# Fitting a minibinder to a bacterial isochorismatase family protein

The target is a bacterial protein of the isochorismatase family, and the sequence used here may cover just one domain.

Target sequence: MNTNDEYTLVVIDMQPLFTADSTTINNVAREVRLARQRQNKIIFLWIPYFSAFQAELFAGTYPAILNAVHGYNPNNWNETTKLIQDGSHEVIQTCTKKHFQSKRFRLCGVNTDMCVLDTVKGLLAIPTVEAVAVVKDACRTTNSKTDNTKVWQLFPLDARLSFVEGEAAEMEFAMPNAKRSA

Its binding site consists mostly of loops, which present aromatic side chains such as Phe18, Tyr49 and Phe50 alongside polar ones such as Gln85 and Asn111. The binder has 72 residues arranged in three helices.

Starting binder: MSEKEYESIRSRLKNIAYDLMDIYKNYPEEAEKFLEEAEKMPPPKDYKEREKALKELEKKIEELKKEVEKLK

Co-folded model of the target and the binder:
Amino acid sequence: MNTNDEYTLVVIDMQPLFTADSTTINNVAREVRLARQRQNKIIFLWIPYFSAFQAELFAGTYPAILNAVHGYNPNNWNETTKLIQDGSHEVIQTCTKKHFQSKRFRLCGVNTDMCVLDTVKGLLAIPTVEAVAVVKDACRTTNSKTDNTKVWQLFPLDARLSFVEGEAAEMEFAMPNAKRSA
Amino acid sequence: MSEKEYESIRSRLKNIAYDLMDIYKNYPEEAEKFLEEAEKMPPPKDYKEREKALKELEKKIEELKKEVEKLK
């Protein structure tokens, strides 16, 4: 197994409350399937606010995303709640409890300039973290008031931080396919 | 409920949720009190009750924001 393919996937706040964008939901589900295919660990972070208001708005992670771990070893994934934008504490706590590796992370989810950004900053504040990769096409900020093409300028400058394009990430994983005959 | 009405409700609750997450960071006891009060509200059954509940939550979050401002 290539150790560069070993990461803990963190899925951030993919709940009806925070997004309805089907493209983002589908791209996050893709990332879950890829992590599962690589036998990597997966953490679904979610916010448990307003549970009494209306269950459909305050549900956890979308079923369309959770379906990707149906039948996957339950010791390799966890649903974890958080109460603030920075989910890094909950990520590390889960890794410790579930024995997930906590050096290399791949992040996706919403909102790019809020919980995703803050969780990136939180993970990078941990000296033992070696790599944080953000999957750009599996992140979004809602309602188009924030420019999704320029939002990446908000992220810190850190040698451990990288950004992957969705097609580039798939092409990197699928490079063995490029040697196959048509 | 129309898709436009659904998106409006979701957007407004999302904004309240982000304000609450900010307050939780430094004022967890005040944020917990807000959630306890919100939990006491009866679950809304239709558009009219949802709008009323949302307006009450928006009022309460603005009051909470003012309260924590005094604590800074």

All structures here are computed, so every effect on binding is a prediction rather than a measurement. Each trial alters the parent sequence, meaning the best binder so far.

## 1. What does reversing a charge in helix 3 do?

E67K replaces a glutamate that has no steady contact with the target. Predicted binding is about the same. The lysine makes no lasting contact either, which probably explains why its charge matters little. The starting design remains the parent.

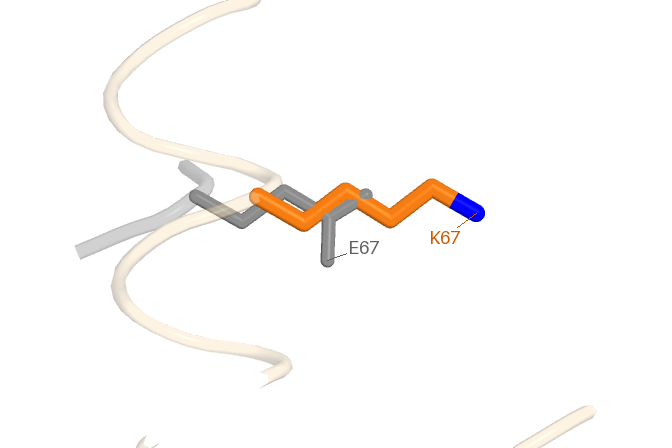
E67K, with no target residue close enough to draw; close-ups show old side chains in gray, new ones in orange and target residues in blue. The close-ups each come from a single predicted structure, whose polar contacts are dashed; the description keeps to bonds found in a majority of the models.

## 2. How does proline fare at position 25?

K25P changes a helix 1 lysine that only grazes the target's Ile84. Predicted affinity is far lower, and no reliable pose emerges. Proline lacks the backbone hydrogen that helices depend on, so it may distort the binder's main contact helix.

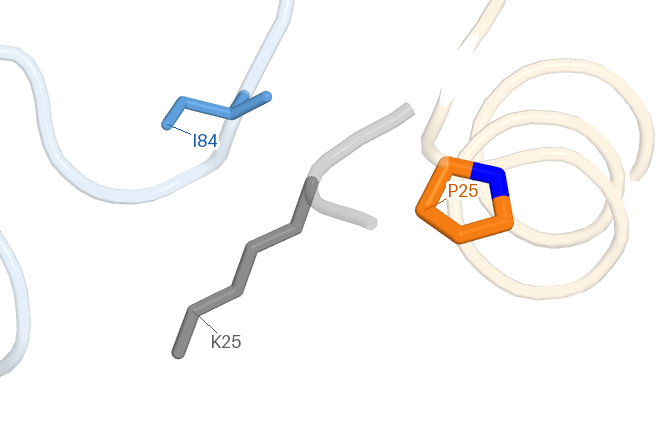
K25P near the target's Ile84, with the variant laid onto the parent's pose.

## 3. Do polar positions outside the interface matter?

S8N+N26D alters two helix 1 residues, neither in steady contact with the target. The pair is predicted to strengthen binding and enters the parent sequence. The new side chains also stay clear of the target, so contacts explain nothing here, and neither substitution can be credited alone.

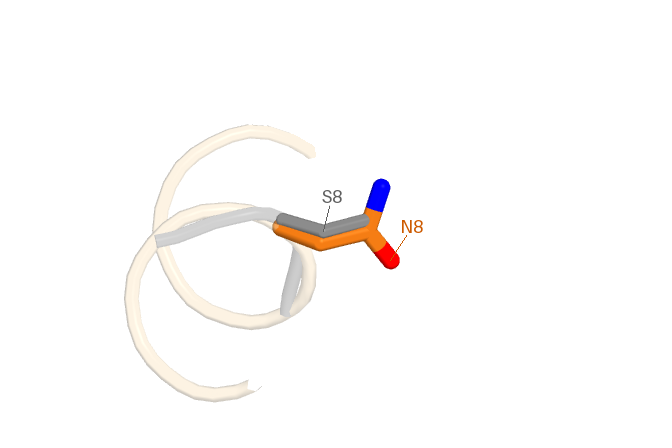
S8N, with no target residue near enough to show.

## 4. What happens with glycine in the loop?

P43G removes a proline that brushes the target's Ala52. Predicted affinity is essentially unchanged, and the parent stays. Glycine only skims the target's Phe53, suggesting that one marginal contact has replaced another.

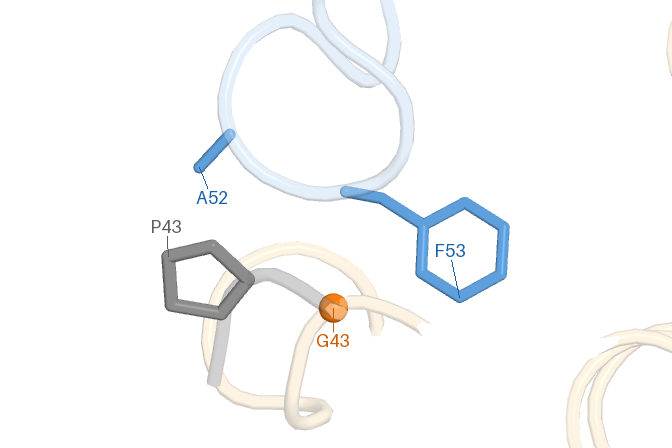
P43G beside the target's Ala52 and Phe53.

## 5. How do more aromatics on helix 1 behave?

R10Y+L20F changes Arg10, which rests against the target's Pro16, Leu17 and Leu57, and Leu20, which meets its Tyr49. The variant is a much poorer predicted binder. Tyr10 loses Leu17, while Phe20 retains Tyr49. Elsewhere, the binder's Tyr24 shifts from Tyr49 to Ile84, and its Asp22 stops hydrogen bonding to Gln85. The rings may fit awkwardly, though either could be responsible.

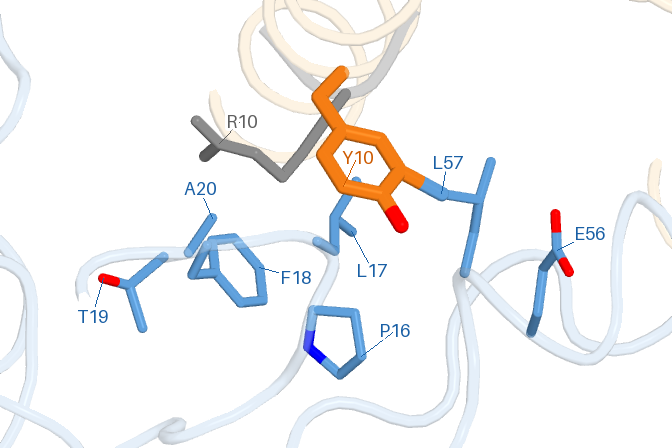
R10Y among target residues including Pro16, Leu17 and Leu57.

## 6. What does the hydroxyl of Tyr24 contribute?

Y24F strips the hydroxyl from a helix 1 ring lying against the target's Tyr49 and Leu83. Predicted binding holds about level, so the parent keeps tyrosine. Phenylalanine preserves both contacts and adds Ile84, although the binder's Asp22 loses its bond to Gln85. The hydroxyl appears dispensable.

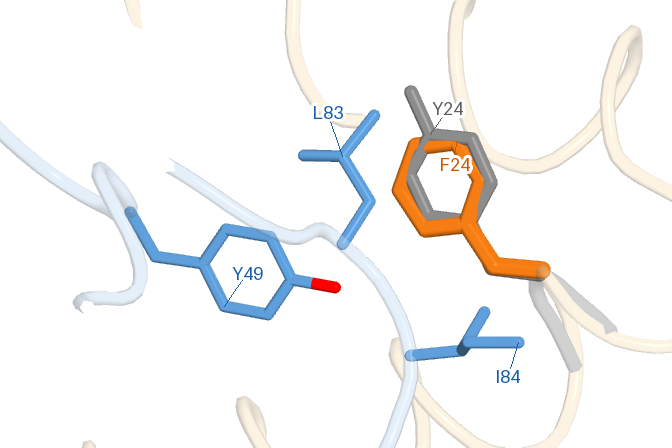
Y24F with the target's Tyr49, Leu83 and Ile84.

## 7. What follows from resizing two acidic residues?

E7S+D22E shortens Glu7, which grazes the target's Ala20, and lengthens Asp22, which hydrogen bonds to its Gln85. These helix 1 changes are predicted to weaken binding sharply. Neither replacement holds a steady contact. Yet the Gln85 bond also vanished in trial 6 without a clear cost, so its loss is an incomplete explanation.

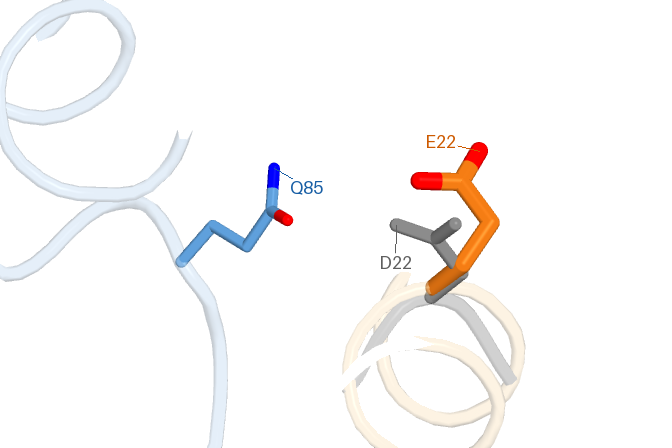
D22E next to the target's Gln85.

## 8. Does the charge at position 10 matter?

R10E puts an acid in place of the arginine lying along the target's Pro16, Leu17 and Leu57. Predicted binding is much weaker. Glutamate hardly reaches those residues, and the binder's Glu39 loses a hydrogen bond to the target's Ser51. Arginine probably suits this spot because it pairs a long packing surface with a tip that can donate hydrogen bonds.

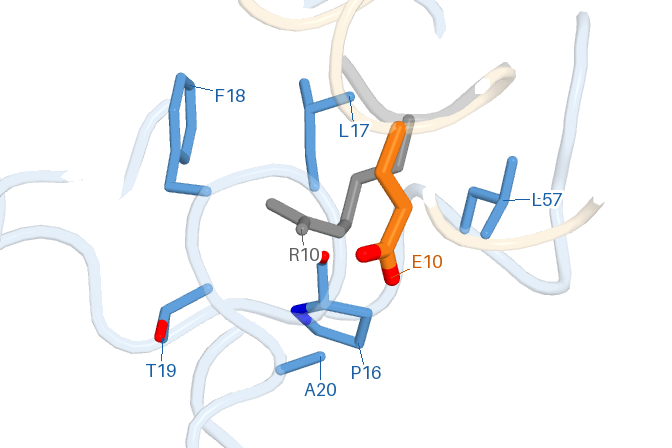
R10E facing the target's Pro16, Leu17, Ala20 and Leu57.

## 9. What comes of replacing two glutamates?

E7R+E39L changes Glu7, in light contact with the target's Ala20, and Glu39 in helix 2, which hydrogen bonds to the target's backbone from Phe50 to Ala52 and to Ser51's side chain. Predicted affinity is lower. The binder adopts another pose, with Leu39 against the target's Leu17 and Arg7 lacking a steady partner. Leucine's side chain cannot hydrogen bond, so an anchor may be gone, but Arg7 could also contribute.

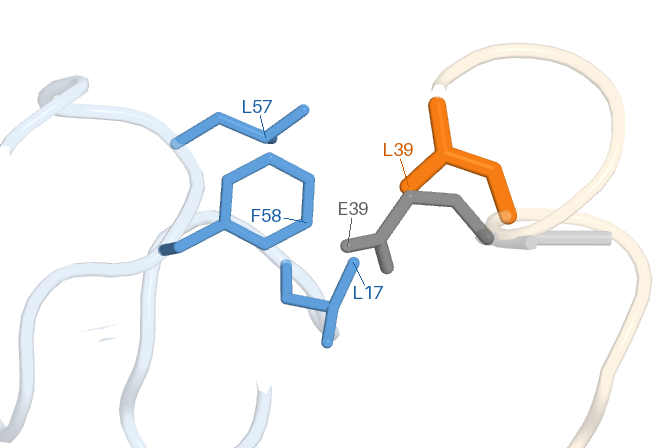
E39L with the target's Leu17, Leu57 and Phe58, the parent laid onto the new pose.

## 10. How does threonine compare at position 25?

K25T revisits the lysine that brushes the target's Ile84. This substitution is predicted to destabilize the complex. The pose changes, and threonine finds no steady contact. Like proline, though less severely, threonine suits helices less well than lysine, which could account for both results.

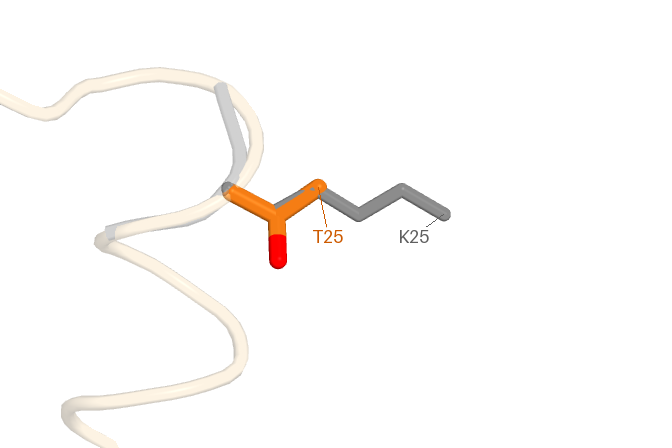
K25T, with the parent laid onto the new pose and no target residue within drawing range.

## 11. What if each helix gives up a hydrophobic residue?

I16P+L35Q+L54G replaces Ile16, which meets the target's Phe50; Leu35, which meets its Tyr49; and Leu54, which grazes its Phe53. Predicted binding is far weaker, with no dependable pose. Proline and glycine may disrupt helices, and glutamine makes a greasy contact polar, but these effects cannot be separated.

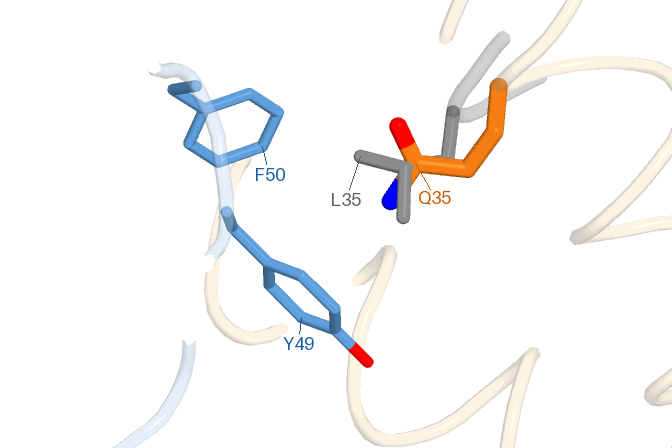
L35Q near the target's Tyr49 and Phe50, with the variant laid onto the parent's pose.

## 12. What does a branched side chain do in the loop?

P43I returns to the proline that just reaches the target's Ala52. The result is a better predicted binder, and it becomes the parent. Isoleucine settles against both Ala52 and Phe53, probably covering nonpolar surface that proline and glycine leave exposed.

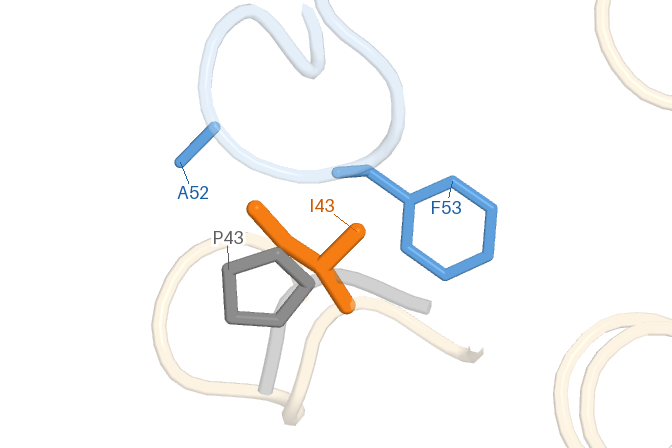
P43I beside the target's Ala52 and Phe53.

## 13. How do smaller or more polar residues suit the aromatic patch?

A17G+L20Q+A38D changes Ala17, which sits against the target's Phe18 and Tyr49; Leu20, also against Tyr49; and Ala38, which skims its Phe50. Together they are predicted to destabilize the complex greatly, and no trustworthy pose is found. Lost nonpolar packing and a looser helix 1 are plausible causes, with no single substitution isolated.

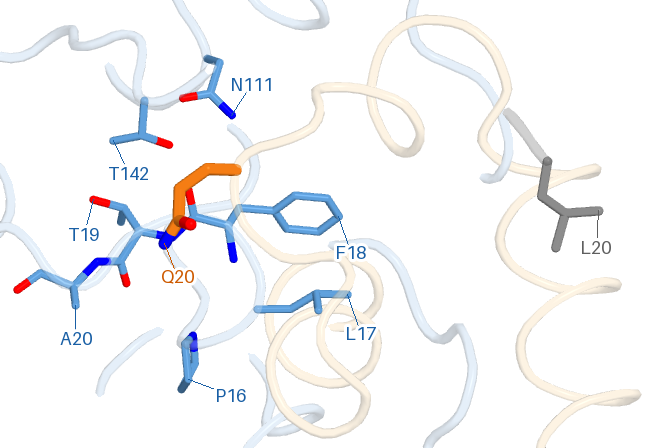
L20Q, with the variant laid onto the parent's pose, near target residues including Leu17, Phe18 and Asn111.

## 14. What about changing the loop and helix 3 together?

I43Y+R50Y+I61L replaces the loop isoleucine on the target's Ala52 and Phe53, plus two helix 3 residues: Arg50, which grazes the target's Gln54, and Ile61, which has no steady contact. Predicted affinity is higher, and all three join the parent sequence.

Tyr43 lies against the target's Phe53 and Ala55, while the binder's Tyr50 and Leu61 make no lasting contact. Its Glu39 gains a bond to the backbone of Ser51, though its Leu13 and Ala53 leave Phe53. Aromatic packing in the loop may help, but the credit belongs to the set.

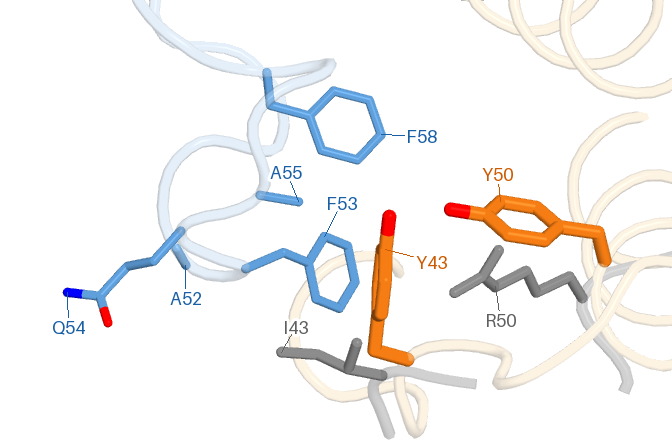
I43Y and R50Y with target residues including Phe53, Gln54 and Ala55.

## 15. How does a more hydrophobic face perform?

R10F+Y18I+M41I alters Arg10, now hydrogen bonded to the backbone of the target's Pro16 and Thr19, and Tyr18, which bonds to Asn111 and lies against Phe18, Gln85 and Met114. It also replaces Met41, a loop residue brushing the target's Phe53. Predicted binding is much weaker.

Phe10 meets the target's Leu57 and Phe58, Ile18 keeps only Met114, and Ile41 packs against Phe53. The new nonpolar contacts apparently cannot offset the lost hydrogen bonds and packing.

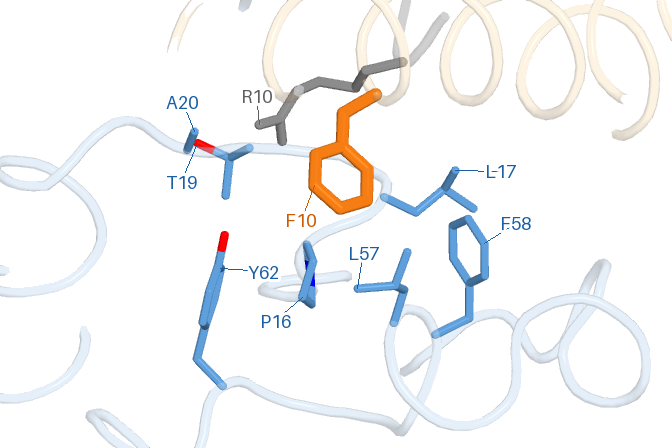
R10F among target residues including Pro16, Thr19, Leu57 and Phe58.

## 16. What does a ring do at position 13?

L13F enlarges a helix 1 leucine that contacts the target's Phe50 and Phe58. Predicted affinity barely moves, and leucine stays. Phenylalanine keeps the same partners, and the binder's Ile16 picks up Phe50, so either hydrophobic side chain seems to fit.

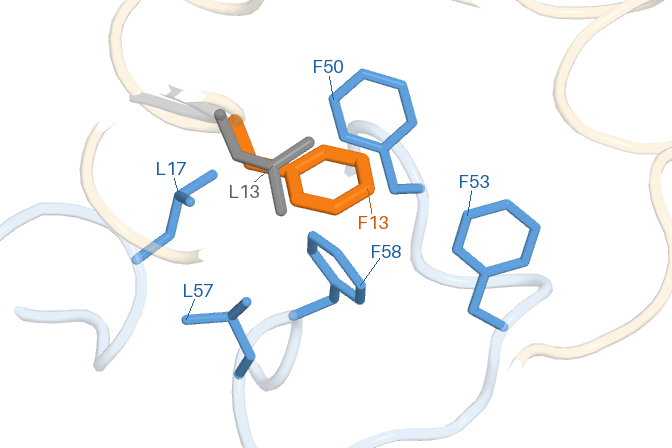
L13F with target residues including Phe50, Phe53 and Phe58.

## What this target wants

The best design comes from trial 14 and carries S8N+N26D+P43Y+R50Y+I61L relative to the start. Its predicted binding is far stronger, and its interface is modeled with confidence.

Final binder: MSEKEYENIRSRLKNIAYDLMDIYKDYPEEAEKFLEEAEKMPYPKDYKEYEKALKELEKKLEELKKEVEKLK

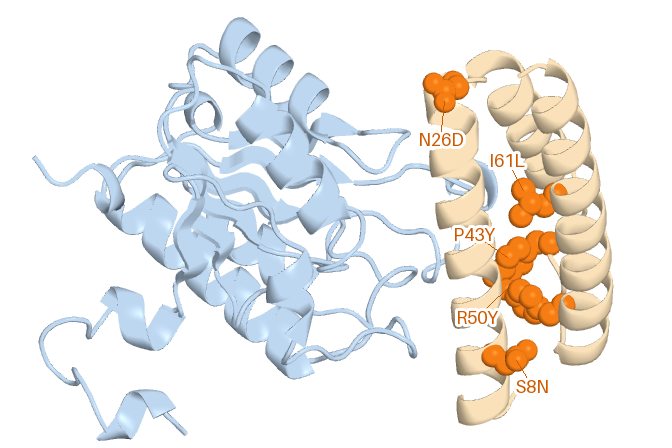
The final complex, with the target in pale blue, the binder in pale orange and side chains that differ from the start as orange spheres.

The predictions favor an unbroken helix 1 with a largely nonpolar face. The binder's Ala17, Leu20, Met21 and Tyr24, joined by Leu35 from helix 2, cover the target's aromatic patch around Tyr49. Met21 reaches widely across it but was never varied. Position 13 accepts leucine or phenylalanine, and position 24 either tyrosine or phenylalanine. At position 43, a substantial hydrophobic or aromatic side chain against the target's Phe53 is favored.

Around this packing, the models favor keeping the binder's polar anchors: Arg10 for the backbone at Pro16 and Thr19, Tyr18 for Asn111, and Glu39 for the backbone at Phe50 and Ser51. Of these, only Arg10 was tested alone. The binder's Lys14 and Asp22 add bonds to Thr142 and Gln85, of less certain value.

The predictions argue against proline or glycine within helices, threonine at position 25, polar replacements facing the aromatic patch, and trading hydrogen-bonding anchors for purely nonpolar side chains.